User: I have a nanobody designed against KptA, a putative RNA 2'-phosphotransferase from Nostoc. How does it sit on the target?

Target: MSDSRLVKISKYLSKYLRHTPDAIGIKLAPSGWVAVDELLTACAKNKFPISRQKLEAVVESNEKQRFSFDSTGTLIRANQGHSIKVDLQVSAQ

Starting nanobody: QVQLVESGGGLVQAGGSLRLSCAASGFTISNAFLAWYRQAPGKEREWVAAISSYRGRTKYADSVKGRFTISRDNAKNTVYLQMNSLKPEDTAVYYCYVYDTTPYWGQGTQVTVSA

In silico complex, binder last:
Amino acid sequence: MSDSRLVKISKYLSKYLRHTPDAIGIKLAPSGWVAVDELLTACAKNKFPISRQKLEAVVESNEKQRFSFDSTGTLIRANQGHSIKVDLQVSAQ
Amino acid sequence: QVQLVESGGGLVQAGGSLRLSCAASGFTISNAFLAWYRQAPGKEREWVAAISSYRGRTKYADSVKGRFTISRDNAKNTVYLQMNSLKPEDTAVYYCYVYDTTPYWGQGTQVTVSA
């Protein structure tokens, strides 16, 4: 079902946006942000392709709001749970 | 071959209107994230408006809210930007951005708003 695929995507993104971004070749900005196209390209190269539409579904449907797009929709980050050093200066919810 | 072709730019007096079009070929925009960006001389490219790919939600930069409307026509495979009440500050090259499986940028269309 679509819910189980969205859960898989959420767990995958949590791993790489919170813990080991370098393992798929992405670098987070100091604020935790990464470009969506950089992220999705890296995911596809790591044999876990994610469409933009599914990414948006994960972000919008996640009850714990684990991820955010920026106001433009071109940057994404995990909102909490990082094991790497980031500076989350964007206003808290 | 994937192409995005913007059109509809030009010179207009302040208070006027323009409608930008971005026609896509080589892929279908129906499930894509759609956006317009602009770049004024000497400035970085800035986001203007978007339609999300999930649920088709529209969003606008504060500087254009109430004046600009982003829309799409899936049958024509085209995204639009209706720009009303134009100001000299809106002068820029406007770029179409489309992202389904790979992001694509248009070549840009010049909009010049004279005082």

Reply: It lies mainly against a helix carrying target Arg52, Gln53, Glu56 and Glu60, numbering each chain sequentially rather than by an antibody scheme. CDR2 meets that helix with hydrogen bonds and salt bridges, and CDR3 reaches target Val36 and Asp37. CDR1 and framework Trp47 together cover the target's Ser71–Gly73 loop. Every structure and binding effect here, however plausible, is computed rather than measured.

User: What does Phe33→Leu/Arg55→Leu do to the nanobody?

Reply: Phe33 in CDR1 rests on target Arg52 and Gly73, and Arg55 in CDR2 forms a salt bridge with target Glu60. The mutant is predicted to bind far worse, with no reliable pose. Losing the ring, the charge or both could be responsible.

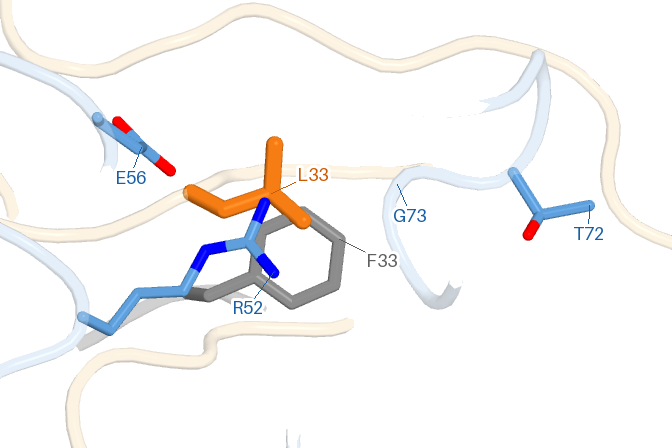
Phe33→Leu near target Arg52 and Gly73, with the old side chain gray, the new one orange and target residues blue. These views use one predicted model apiece and draw its polar contacts as dashes; some don't hold up in repeat predictions, and the text doesn't count them.

User: And Phe33→Leu/Ser52→Asn?

Reply: This pairs the same ring replacement with a change at CDR2's Ser52, which grazes target Glu56. Predicted binding is reduced, and the pose is uncertain. Leucine may cover target Arg52 less well than a flat ring.

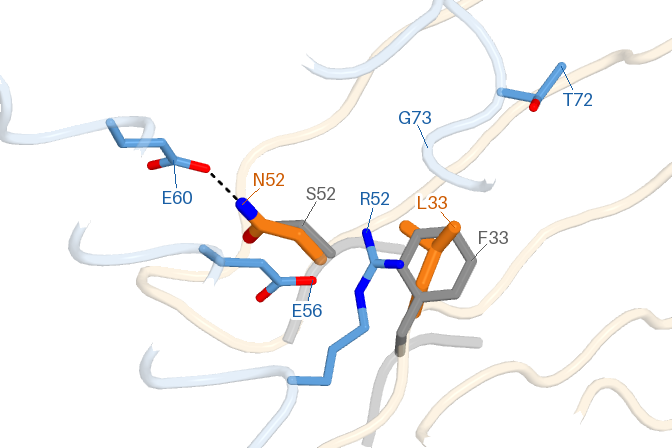
Phe33→Leu/Ser52→Asn near target Arg52, Glu56 and Gly73.

User: What about Phe33→Leu/Tyr54→Asn?

Reply: Besides Phe33, this replaces Tyr54, which lies across target Glu56, Ala57 and Glu60 and hydrogen-bonds to Glu56 through its backbone. It comes out far behind in the prediction, without a dependable pose. Removing two rings probably sacrifices much packing.

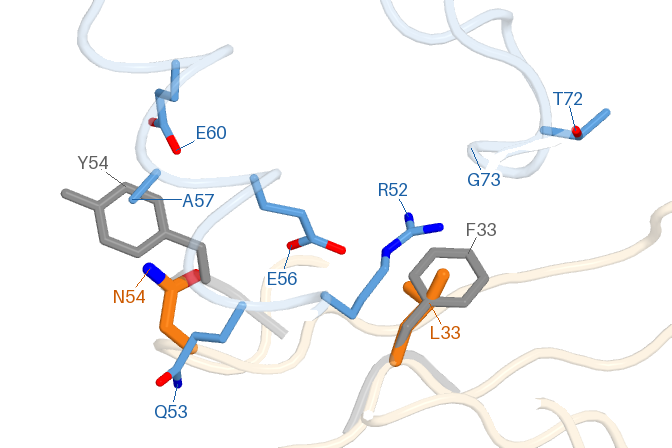
Phe33→Leu/Tyr54→Asn overlaid on the baseline pose, near target Arg52, Glu56 and Glu60.

User: Ser52→Lys/Pro103→His?

Reply: Ser52 hardly reaches target Glu56, while Pro103 in CDR3 leans on target Asp37. The mutant is predicted to bind worse. Its placement is too uncertain to show why.

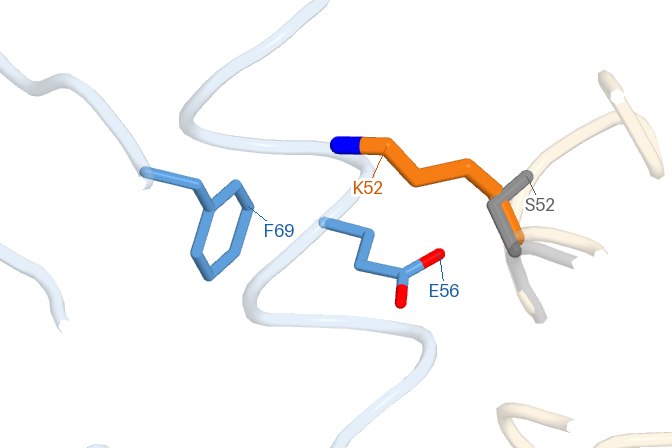
Ser52→Lys near target Glu56 and Phe69.

User: How does Phe33→Ser/Arg55→Lys fare?

Reply: These are again the partners of target Arg52 and Glu60. The modelled interface deteriorates sharply, and no clear pose emerges. Lysine keeps the charge, so I suspect the missing ring, though neither mutation is tested alone.

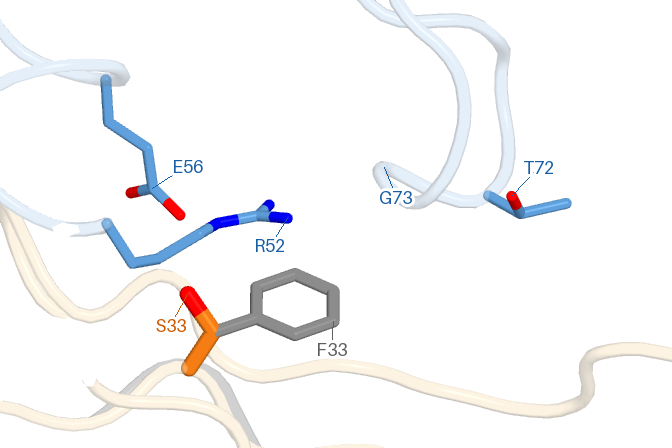
Phe33→Ser overlaid on the baseline pose, near target Arg52 and Gly73.

User: And Ser53→Lys/Tyr54→Gln?

Reply: Ser53 hydrogen-bonds to target Gln53 and Glu56, and Tyr54 covers the helix beside it. Predicted binding is greatly reduced, with no trustworthy pose. Lysine may crowd this close approach, and glutamine lacks tyrosine's broad face.

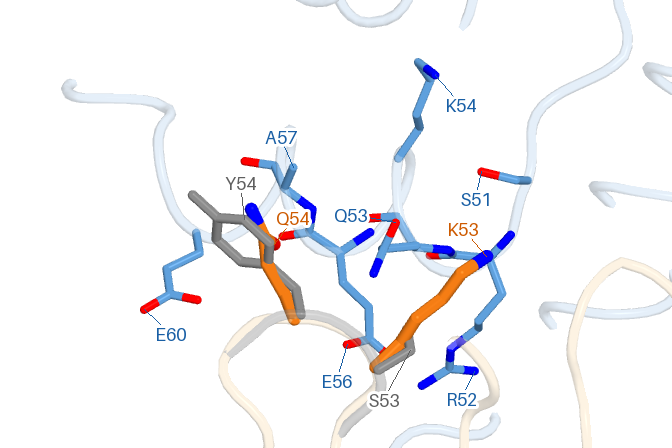
Ser53→Lys/Tyr54→Gln overlaid on the baseline pose, near target Gln53, Glu56 and Glu60.

User: What happens with Phe33→Tyr/Tyr99→Met?

Reply: Phe33 touches target Arg52 and Gly73, and Tyr99 in CDR3 touches target Val36, Asp37 and Arg52. This mutant is predicted to bind better and becomes the baseline. Tyr33 stays against target Arg52 and adds a hydrogen bond to the backbone of target Thr72, while Met99 meets target Asp37 and Leu40. The binder's Tyr54 also gains target Gln53, and its Thr101 gains target Ser51. The added hydroxyl and the flexible, nonpolar methionine could each help.

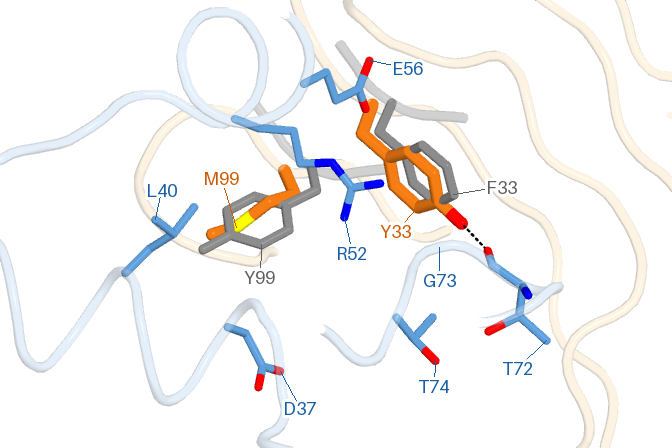
Phe33→Tyr/Tyr99→Met near target Asp37, Leu40, Arg52 and Thr72.

User: From there, Ser52→Arg/Thr101→Gln?

Reply: Ser52 skims target Glu56, and Thr101 sits against target Ser51. The mutant comes out behind in the prediction. Arg52 of the binder packs against target Glu56 and forms a salt bridge with Glu60, and Gln101 touches target Ile50 and Ser51. However, binder Ser53 and Tyr54 lose their hydrogen bonds and packing, respectively, with target Gln53. The longer side chains may shift CDR2, costing more than they add.

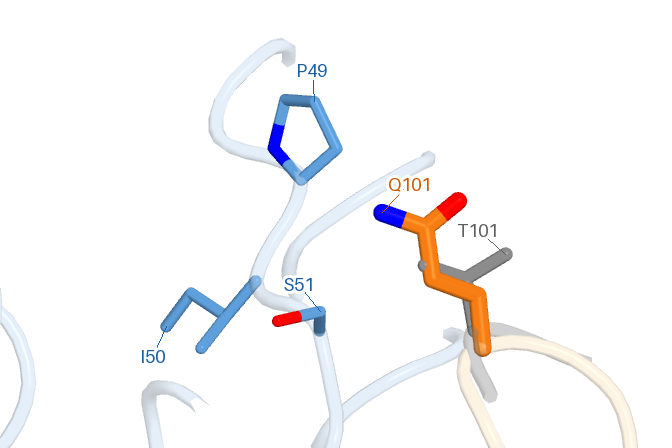
Thr101→Gln near target Pro49, Ile50 and Ser51.

User: Ser52→Asn/Tyr54→Asp?

Reply: Ser52 contributes little contact, whereas Tyr54 now spans target Gln53, Glu56, Ala57 and Glu60. Predicted binding is much reduced, and the pose is unresolved. Aspartate removes the ring and puts negative charge near two glutamates, which probably repel it.

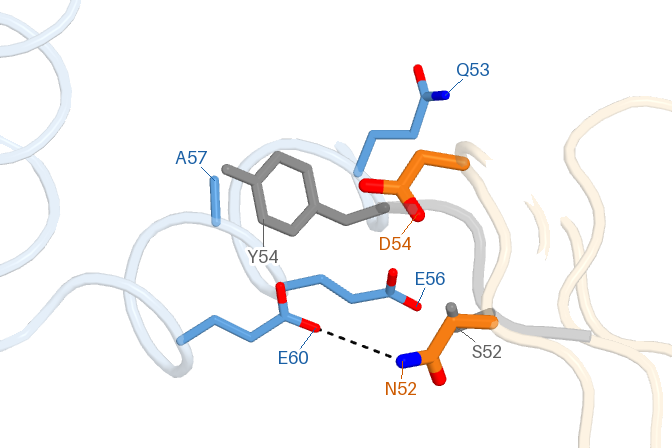
Ser52→Asn/Tyr54→Asp near target Gln53, Glu56 and Glu60.

User: How about Met99→Tyr/Thr101→Asn?

Reply: Met99 contacts target Asp37 and Leu40, and Thr101 contacts target Ser51. The modelled interface deteriorates. Tyr99 keeps both partners, but Asn101 finds no lasting contact, and binder Asp100 loses its backbone-to-backbone hydrogen bond with target Arg52. Either mutation might unsettle CDR3.

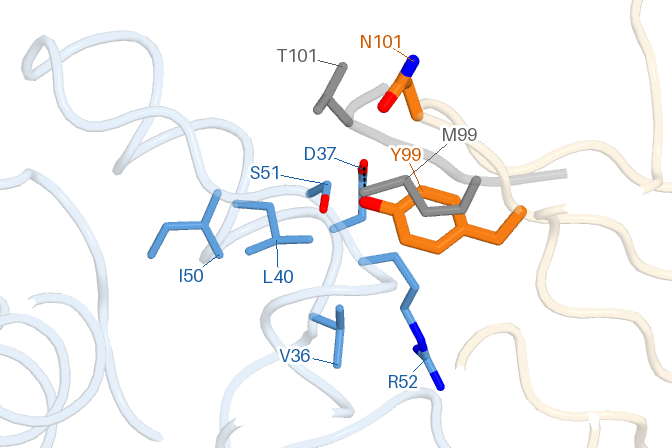
Met99→Tyr/Thr101→Asn near target Asp37, Leu40, Ser51 and Arg52.

User: And Tyr54→Thr/Asp100→Trp?

Reply: Tyr54 covers the helix, and Asp100 makes that backbone bond to target Arg52. The mutant is predicted to bind much worse and has no convincing pose. Threonine likely covers too little, and tryptophan may distort CDR3.

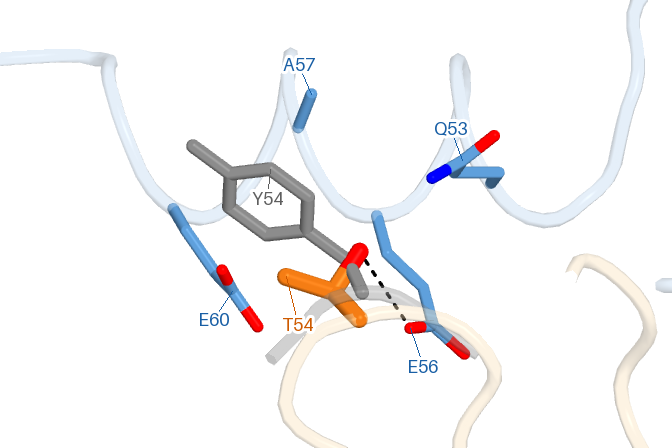
Tyr54→Thr near target Gln53, Glu56, Ala57 and Glu60.

User: What does Arg57→Ser/Tyr97→Asp do?

Reply: Arg57 in CDR2 pairs with target Glu60, and Tyr97 at the base of CDR3 brushes target Asp37. This comes out well behind in the prediction, with its placement in doubt. Removing a positive charge and adding a negative one probably suits these acidic partners poorly.

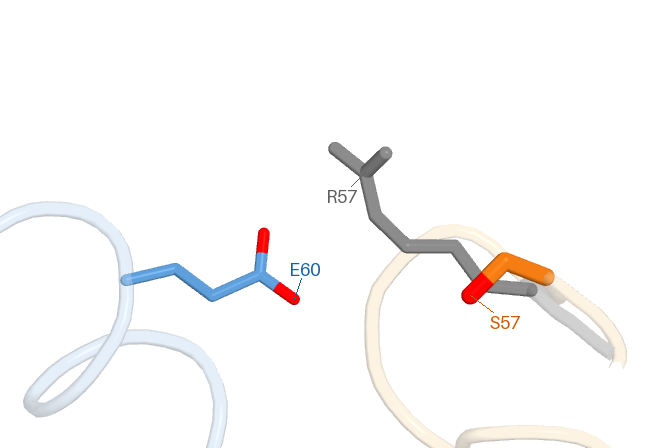
Arg57→Ser overlaid on the baseline pose, near target Glu60.

User: Ser52→Thr/Ser53→Ala?

Reply: Ser52 grazes target Glu56, and Ser53 bonds to target Gln53 and Glu56 through both side chain and backbone. Predicted binding is improved, making this the baseline. Thr52 still scarcely touches the target. Ala53 keeps the backbone bonds and packs against target Arg52 and Gln53, while binder Arg55 adds packing on target Glu60. The hydroxyl at 53 appears dispensable, and the pair may seat CDR2 more snugly.

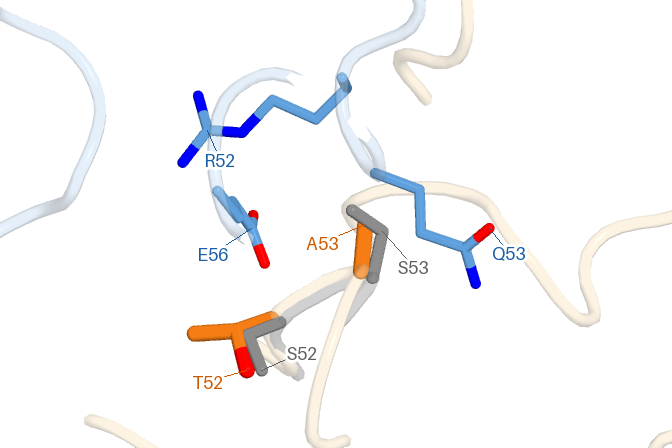
Ser52→Thr/Ser53→Ala near target Arg52, Gln53 and Glu56.

User: What about Thr102→Arg/Pro103→Tyr?

Reply: Thr102 has no stable target contact, and Pro103 rests on target Asp37. The mutant comes out ahead in the prediction and is the new baseline. Arg102 also lacks a stable partner, and Tyr103 stays on target Asp37. Nearby, binder Tyr97 gains a hydrogen bond to that aspartate, and Met99 gains target Val36. The benefit may be indirect, through a better-positioned CDR3.

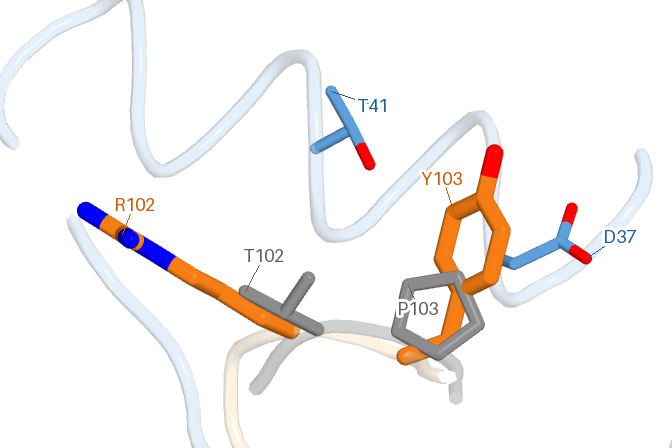
Thr102→Arg/Pro103→Tyr near target Asp37 and Thr41.

User: And Ala53→Ser/Arg55→Gly?

Reply: Ala53 sits against target Arg52 and Gln53, and Arg55 both packs and pairs with target Glu60. The modelled interface deteriorates greatly. Ser53 keeps the packing and adds hydrogen bonds to target Gln53, but Gly55 has no persistent contact. Since serine served at 53 in earlier baselines, losing the arginine is the likelier cause.

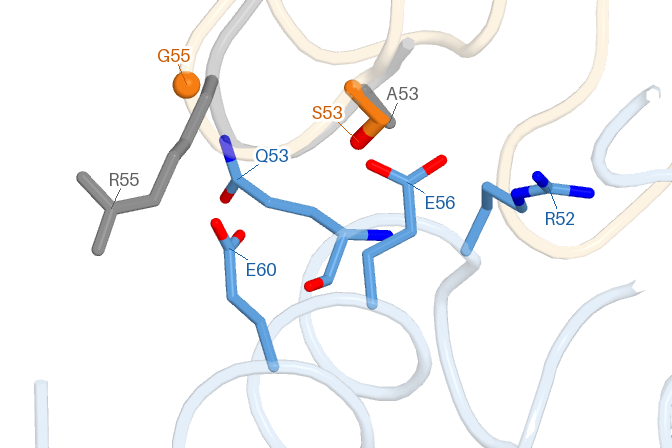
Ala53→Ser/Arg55→Gly near target Arg52, Gln53, Glu56 and Glu60.

User: Asp100→His/Thr101→Gly?

Reply: Asp100 holds the backbone of target Arg52, and Thr101 touches target Ser51. The mutant is predicted to bind far worse, with no settled pose. Glycine removes a packing side chain and may loosen the loop, while histidine changes its charge.

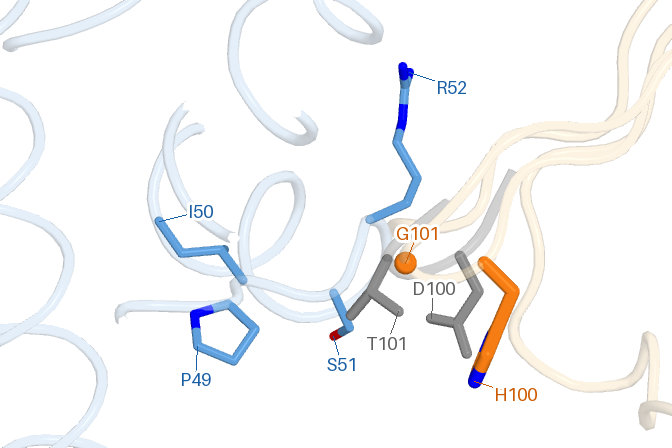
Asp100→His/Thr101→Gly overlaid on the baseline pose, near target Ser51 and Arg52.

User: How does Met99→Phe/Tyr103→Pro compare?

Reply: Met99 now nestles among target Val36, Asp37, Leu40 and Arg52, and Tyr103 lies on target Asp37. Predicted binding is sharply reduced. Both replacements keep those partners, but binder Tyr97 loses its bond to target Asp37, Thr101 leaves target Ser51, and Arg55 no longer packs on target Glu60. The two stiffer residues may displace their neighbors.

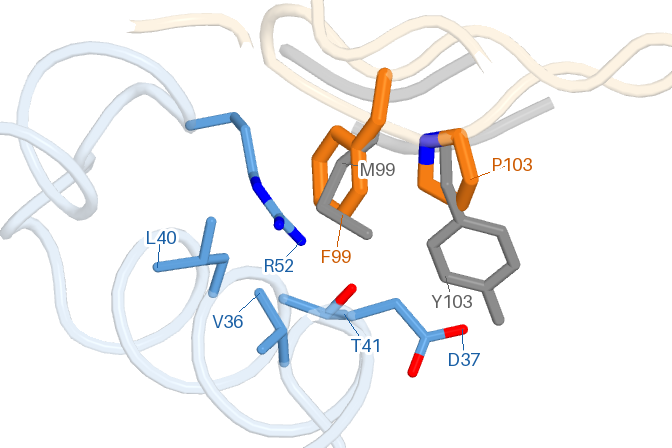
Met99→Phe/Tyr103→Pro near target Val36, Asp37, Leu40 and Arg52.

User: Which design is best overall, and what does this target want?

Reply: The best carries Phe33→Tyr/Ser52→Thr/Ser53→Ala/Tyr99→Met/Thr102→Arg/Pro103→Tyr. It is predicted to bind far better than the start, with a confidently modelled interface.

Final nanobody: QVQLVESGGGLVQAGGSLRLSCAASGFTISNAYLAWYRQAPGKEREWVAAITAYRGRTKYADSVKGRFTISRDNAKNTVYLQMNSLKPEDTAVYYCYVMDTRYYWGQGTQVTVSA

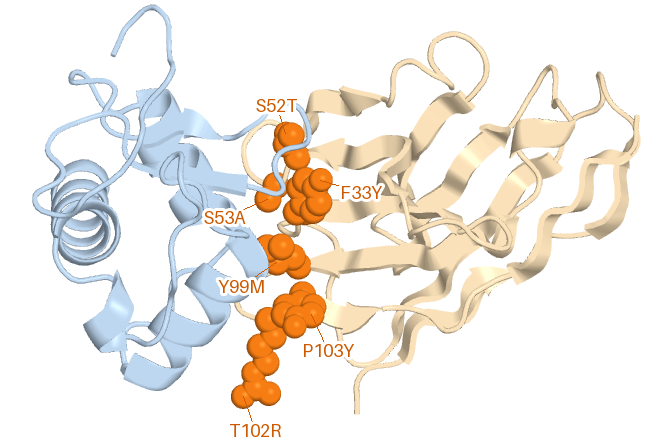
The final complex, with the target pale blue, the binder pale orange and side chains that differ from the start as orange spheres.

Mutations came in pairs, so individual preferences are inferences. In CDR1, the predictions favor a ring at 33 against target Arg52, ideally tyrosine, which also bonds to the backbone of target Thr72. In CDR2, they favor small residues at 52 and 53, Tyr54 across the helix, and Arg55 paired with target Glu60.

In CDR3, they favor flexible Met99 beside target Val36 and Leu40, and tyrosines at 97 and 103 around target Asp37. Asp100 and Thr101 hold the target's Ser51–Arg52 stretch, while Arg102 is retained without a direct role.

They argue against removing the ring at 33 or 54, stripping positive charge from CDR2, placing aspartate near the target's acidic residues, and putting long side chains at 52 or 53. Even a new salt bridge may not pay if neighboring contacts are lost.